# Mutating a minibinder against an RlpA family protein

The target is a septal ring lytic transglycosylase RlpA family protein from Hyphomicrobiales.

Target sequence: MIKASFYESGHRTASGEAFDPNGFTAASRTLPFGARLHLKNPKTGQSVTVRVNDRGPFVRGRSLDLARGAAAALGMIGRGVATLEVARLD

Starting binder sequence: MVDEEDGRLALEHLFNMYKMEYPNITKLELINKFIKDDKKLMKLMEEYGVRNLTEEEKKELLVQIKKVMRKERKKLQ

In silico complex, binder last:
Amino acid sequence: MIKASFYESGHRTASGEAFDPNGFTAASRTLPFGARLHLKNPKTGQSVTVRVNDRGPFVRGRSLDLARGAAAALGMIGRGVATLEVARLD
Amino acid sequence: MVDEEDGRLALEHLFNMYKMEYPNITKLELINKFIKDDKKLMKLMEEYGVRNLTEEEKKELLVQIKKVMRKERKKLQ
Repeated sequence: MIKASFYESGHRTASGEAFDPNGFTAASRTLPFGARLHLKNPKTGQSVTVRVNDRGPFVRGRSLDLARGAAAALGMIGRGVATLEVARLD
Repeated sequence: MVDEEDGRLALEHLFNMYKMEYPNITKLELINKFIKDDKKLMKLMEEYGVRNLTEEEKKELLVQIKKVMRKERKKLQ
């Protein structure tokens, strides 16, 4: 279980890509770019797969920031924060 | 809470992002440009995706980034 929030603004991700707020991507302090994560929100039962392409959040207590598209698919927009089940796929 | 490892990772992130716009910048040049101007460094943090932090967390991160900057400057001189 990890705690996540989301973001919807930015120009370029840390991997060098243009940020797509509607994409299925994530920011992590330490996971390698290209890492794929299966995320499940137990409160909504919804799941997505995201690709790490960015860095942050730079604070203890949250492990990921998601692009808004992934957060919407997980049903977490209203609260802004969710505790998610996470499995690394690669 | 924000610790020195968060500061180290954030400084590395800021340097990598800054190099995308200014490819010839060295780490020492970046440090010297920002270490003495908290408002300028805070703006850089906001521009390069230091996001979703409370004002207290932003201040804590700024302190830790500057600690790391001082250590790196000492090594690179």

All structures and binding outcomes here are computed, not measured.

## R51K

Q: Binder loop residue Arg51 touches target Tyr7, salt-bridges Asp54 and Asp65, and hydrogen-bonds to Arg55's backbone. Is R51K predicted to bind more poorly than its parent, the starting design?

A: No, about equally, so the parent stays. Lysine keeps only the Tyr7 contact. New contacts elsewhere, with target Val59, Arg60 and Asp65, may compensate.

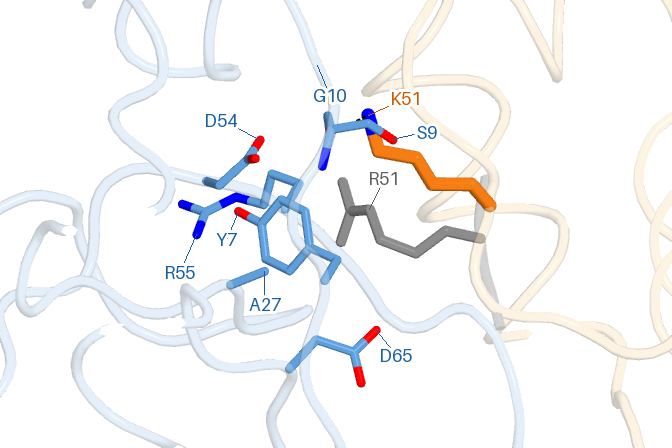
R51K near target Tyr7, Asp54 and Asp65, with the old side chain gray, the new orange and target residues blue. Here and below, any dashes link polar atoms that lie close in one sampled model; the text follows the consensus of the predictions, so the two can differ.

## L61A

Q: Leu61, in binder helix 4, rests against target Phe58. Would L61A hurt binding?

A: No, it is predicted to help, and this mutant becomes the parent. Alanine makes no steady target contact, but binder Asp3 now meets target Arg60, and binder Asp6 meets target Val59. Removing bulk may let the binder settle differently.

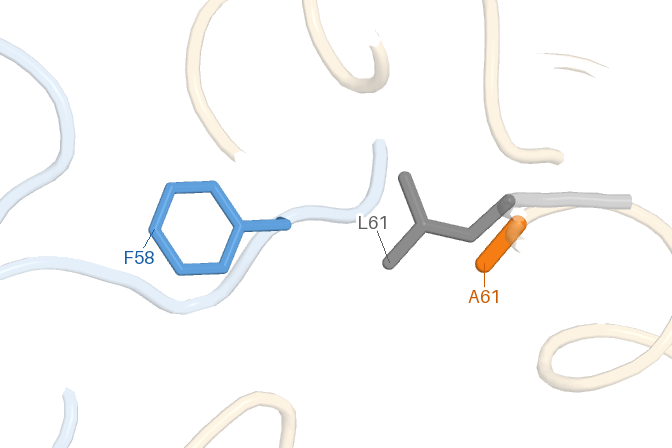
L61A beside target Phe58.

## H13L

Q: His13, in binder helix 1, lies against target Arg55 and Phe58. How does H13L affect the bound state?

A: It is predicted to be strongly destabilised, with no reliable placement on the target. Histidine's flat, polar ring may fit here in a way leucine cannot.

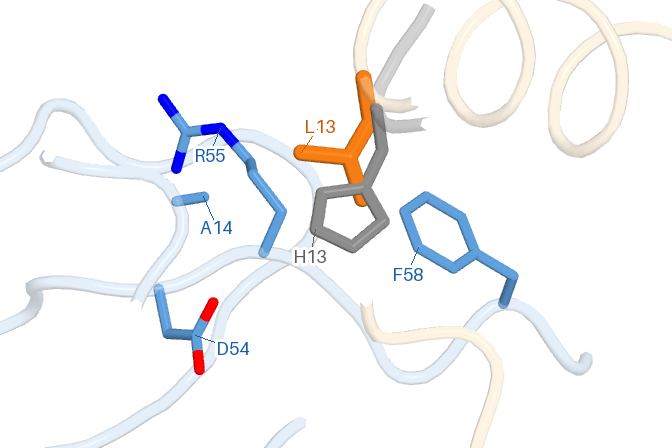
H13L near target Arg55 and Phe58.

## M1F

Q: Met1, in the binder's opening loop, forms a backbone-to-backbone hydrogen bond with target Arg60. Does M1F improve complementarity?

A: No, predicted binding worsens sharply, and no convincing complex emerges. Phenylalanine has the same backbone, so that bond alone does not explain the result.

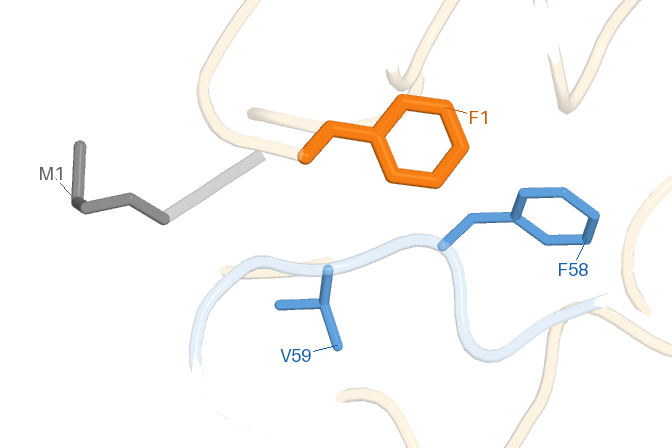
M1F overlaid on the parent's pose, near target Phe58 and Val59.

## N52T

Q: Binder loop residue Asn52 hydrogen-bonds to target Ser5 and Phe6's backbone, while its own backbone bonds to Arg62. Is N52T a predicted improvement?

A: No, a large step backward. Threonine loses all three bonds and only grazes Arg62, and binder Arg51 loses its salt bridge to target Asp54. Asparagine's amide probably anchors this loop.

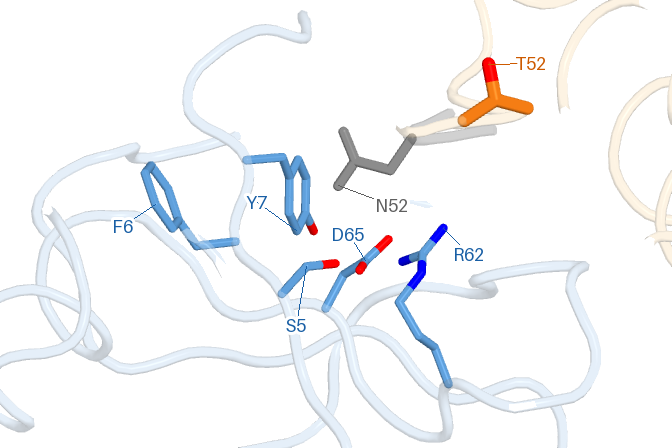
N52T near target Ser5, Phe6 and Arg62.

## A10M

Q: Ala10, in binder helix 1, touches target Phe58. Is A10M predicted to be a poorer binder?

A: No, an equivalent one, and the parent stays. Methionine also touches Phe58, so a longer nonpolar side chain seems tolerated but unrewarded.

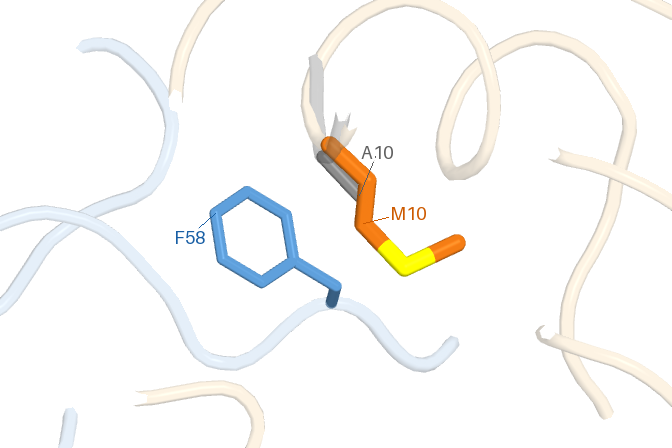
A10M beside target Phe58.

## M1D

Q: Binder Met1 holds target Arg60 through its backbone. Would M1D hurt binding?

A: Yes, it is predicted to hurt badly. Aspartate keeps the hydrogen bond and even rests against Arg60, so the contacts do not account for the loss.

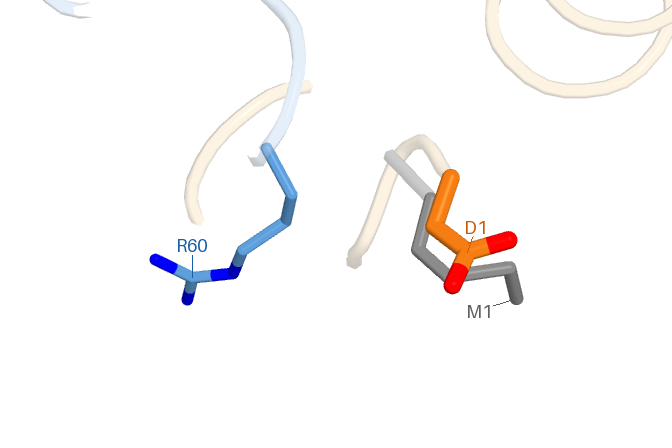
M1D beside target Arg60.

## N52G

Q: Binder Asn52 bonds to target Ser5, Phe6 and Arg62. What does N52G do to the bound state?

A: It is predicted to be greatly destabilised. Glycine keeps only the backbone bond to Arg62, and binder Asp6 loses its salt bridge to target Arg29. As with threonine, the missing amide is a likely cause.

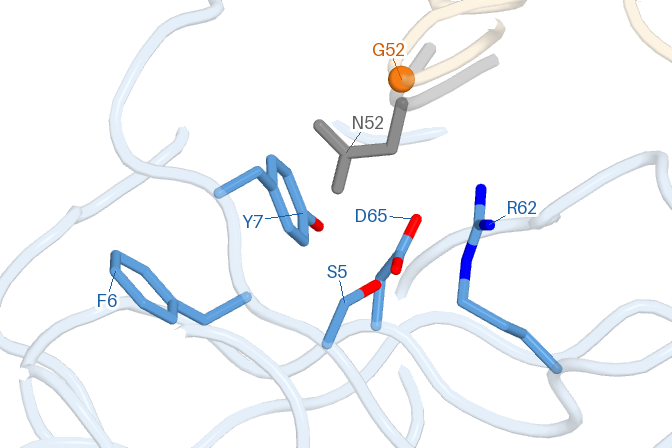
N52G near target Ser5, Phe6 and Arg62.

## E57D

Q: Glu57, in binder helix 4, leans on target Val59. Does E57D improve the fit?

A: No, predicted binding worsens. Aspartate keeps the charge but, one carbon shorter, hardly reaches Val59. Glutamate's nonpolar stem probably supplies the useful contact.

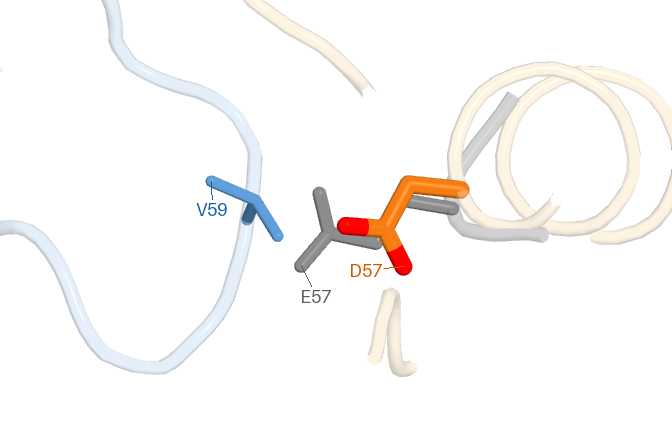
E57D beside target Val59.

## E57S

Q: Binder Glu57 still touches target Val59 in the parent. Is E57S predicted to be an improvement?

A: No, it is far worse. Serine has no lasting target contact, and binder Asp6, Arg51 and Asn52 lose their bonds to target Arg29, Asp54 and Ser5, respectively. Losing both reach and charge may unsettle the wider interface.

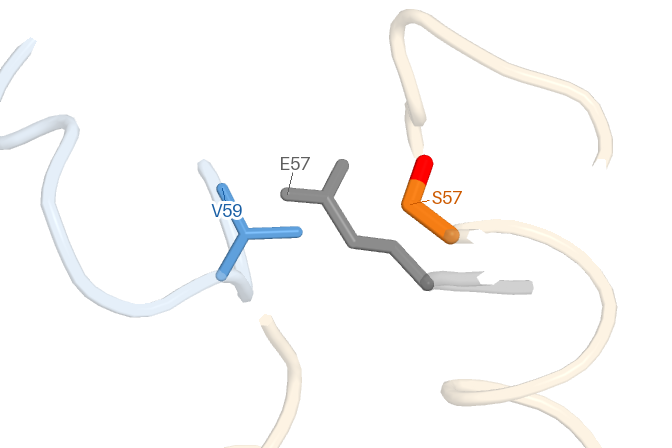
E57S beside target Val59.

## H13V

Q: Binder His13 contacts target Arg55 and Phe58. Is H13V predicted to bind more poorly?

A: Yes, much more poorly, with no dependable bound pose. Both aliphatic replacements fare badly, suggesting that hydrophobicity cannot substitute for histidine's shape or polarity.

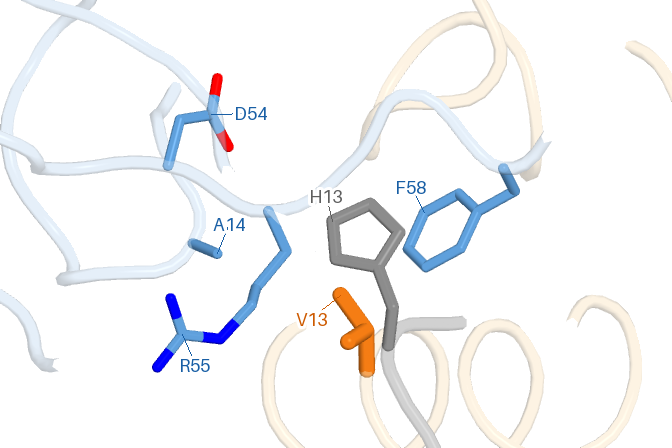
H13V near target Arg55 and Phe58.

## V2A

Q: Val2, in the binder's opening loop, sits against target Val59. Would V2A hurt binding?

A: Yes, severely, by the prediction. Alanine loses that contact, binder Met1 loses its bond to target Arg60, and binder Asp6 leaves target Phe58 and Val59. Valine's nonpolar branches probably pin this end of the chain.

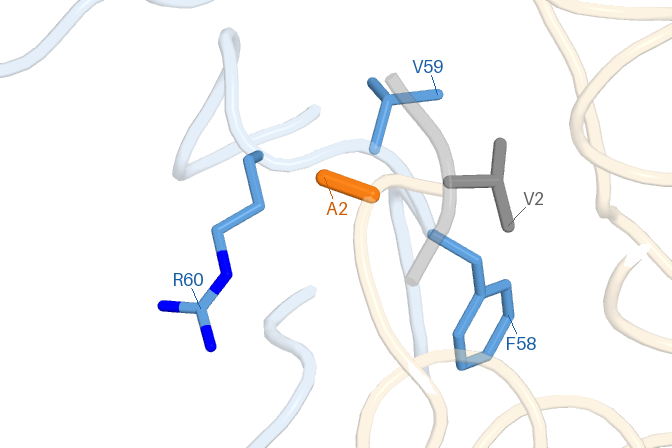
V2A near target Phe58, Val59 and Arg60.

## D6V

Q: Asp6, in binder helix 1, salt-bridges target Arg29 and Arg60 and touches Phe58 and Val59. How does D6V affect the bound state?

A: It is predicted to be stabilised, and this mutant becomes the parent, carrying L61A forward. Valine gives up both salt bridges and nestles against Arg29, Phe58 and Arg60. A nonpolar group may suit the aromatic ring and arginine stems better than a charge that must shed water.

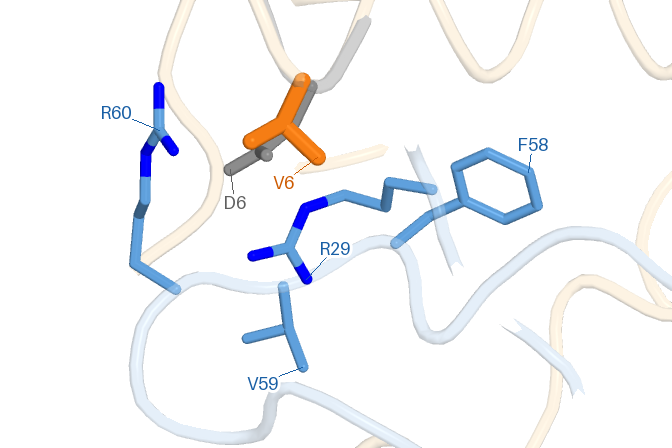
D6V among target Arg29, Phe58, Val59 and Arg60.

## A10S

Q: Binder Ala10 presents a methyl group to target Phe58. Does A10S improve complementarity?

A: No, predicted binding worsens, although serine still touches Phe58. Since methionine is tolerated on an earlier parent, the likely problem is a polar hydroxyl beside the ring.

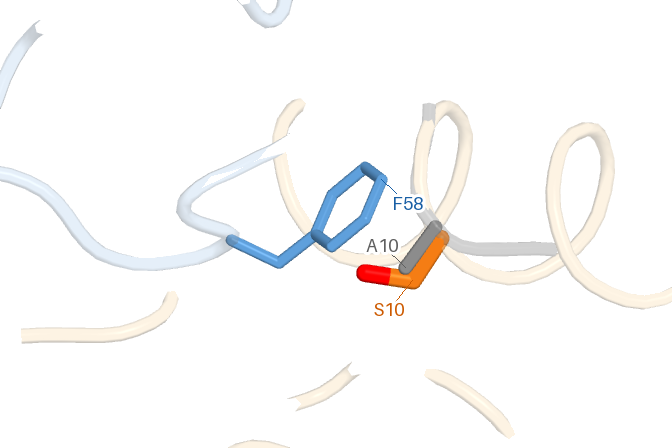
A10S beside target Phe58.

## E57Y

Q: Binder Glu57 rests on target Val59. Is E57Y predicted to improve on the parent?

A: No, it falls far behind. Tyrosine finds no stable target contact, so size alone seems insufficient. All three replacements weaken or lose the Val59 contact, and the two uncharged ones fare worst.

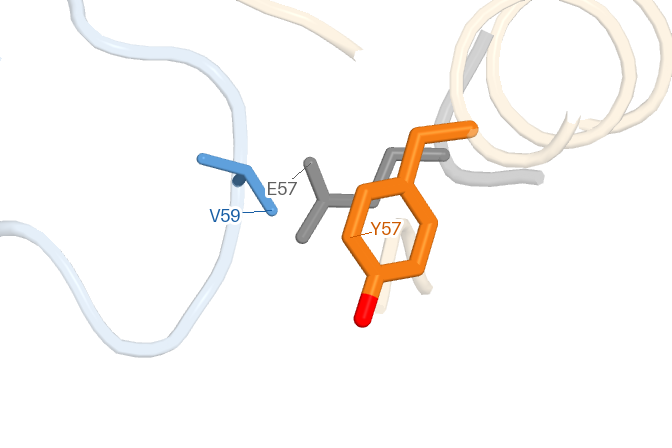
E57Y beside target Val59.

## N52Q

Q: Binder Asn52 links target Ser5, Phe6 and Arg62. Is N52Q predicted to be a poorer binder?

A: Yes. Glutamine keeps the Phe6 and Arg62 bonds but loses Ser5. Retaining an amide probably makes the drop milder than with threonine or glycine, while the extra carbon spoils the geometry.

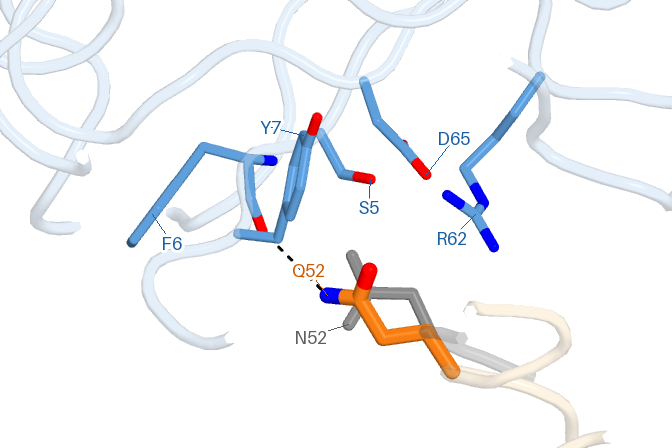
N52Q near target Ser5, Phe6 and Arg62.

## E5S

Q: Glu5, in binder helix 1, only brushes target Arg60. Would E5S hurt binding?

A: No real effect is predicted, and the parent stays. Serine gains a hydrogen bond to Arg60, perhaps worth little where water competes for both partners.

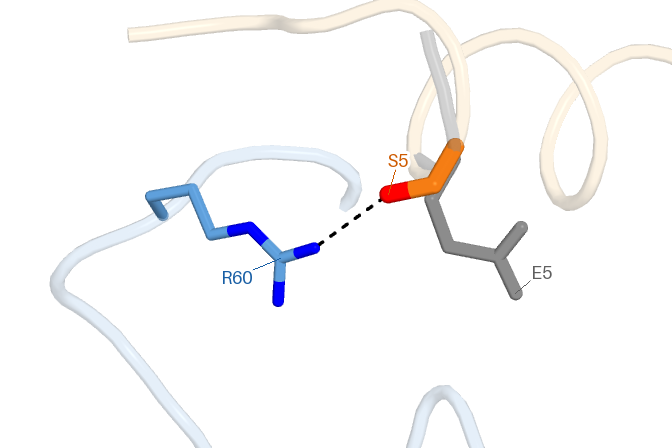
E5S beside target Arg60.

## M1D with Val6 present

Q: Binder Met1 still bonds to target Arg60's backbone. How does M1D affect the bound state now that the parent carries D6V?

A: Again, strong destabilisation is predicted. The backbone bond survives, and the preference for methionine remains unexplained.

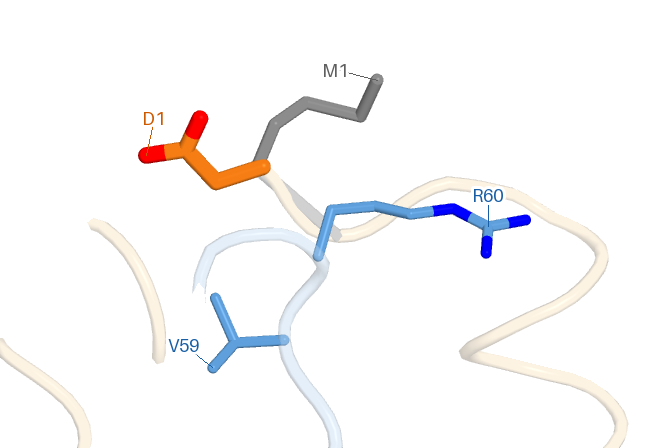
M1D near target Val59 and Arg60.

## M17T

Q: Met17, in binder helix 1, lies across target loop residues Arg12, Thr13 and Ala14. Does M17T improve the fit?

A: No, predicted binding worsens. Threonine keeps no steady target contact, probably because it is too short to reach the loop.

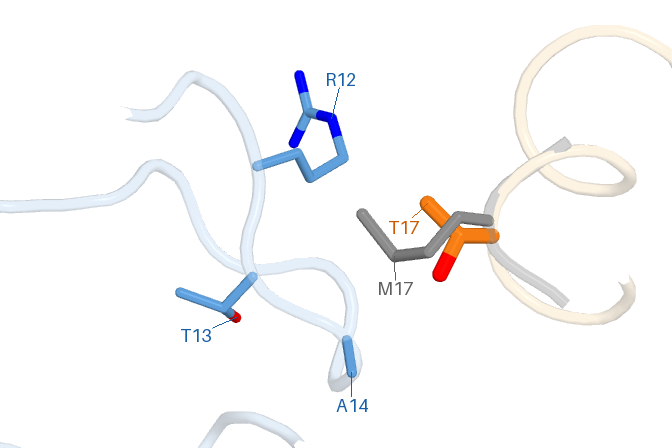
M17T near target Arg12, Thr13 and Ala14.

## The resulting design

The best design combines L61A and D6V. It is predicted to bind far better than the start, with a confidently modelled interface.

Final binder sequence: MVDEEVGRLALEHLFNMYKMEYPNITKLELINKFIKDDKKLMKLMEEYGVRNLTEEEKKEALVQIKKVMRKERKKLQ

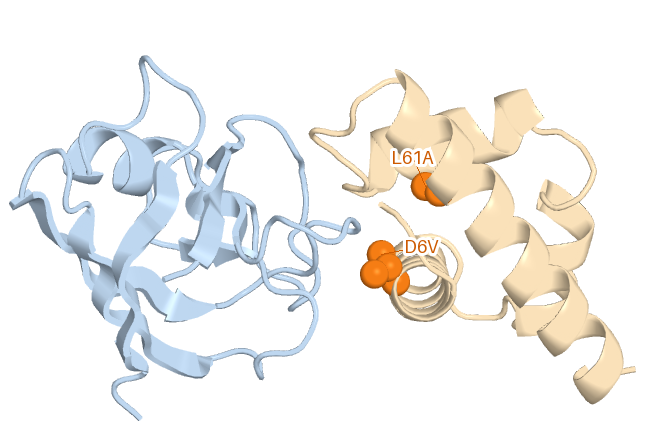
The final complex, with the target pale blue, the binder pale orange and side chains differing from the start as orange spheres.

## What this target wants

The predictions favor covering the target's Phe58–Val59–Arg60 loop with mostly nonpolar contacts. On the binder, that means valine at 2 and 6 and a nonpolar residue at 10, supported by the untested Leu9, Val50 and Leu53. Alanine is preferred to leucine at 61.

They also favor specific binder side chains: His13 against target Arg55 and Phe58, Asn52 for hydrogen bonds to target Ser5 and Phe6, Glu57 to reach target Val59, and Met17 to reach the target's Arg12–Ala14 loop. Binder Met1 is worth keeping, for unclear reasons, while positions 5 and 51 each tolerate the one mutation tried.

The predictions argue against shortening binder residues 2, 17 or 57, adding bulk at 57, placing a hydroxyl at 10, or replacing Met1, His13 or Asn52. They also caution against assuming that an extra salt bridge or hydrogen bond makes a better design.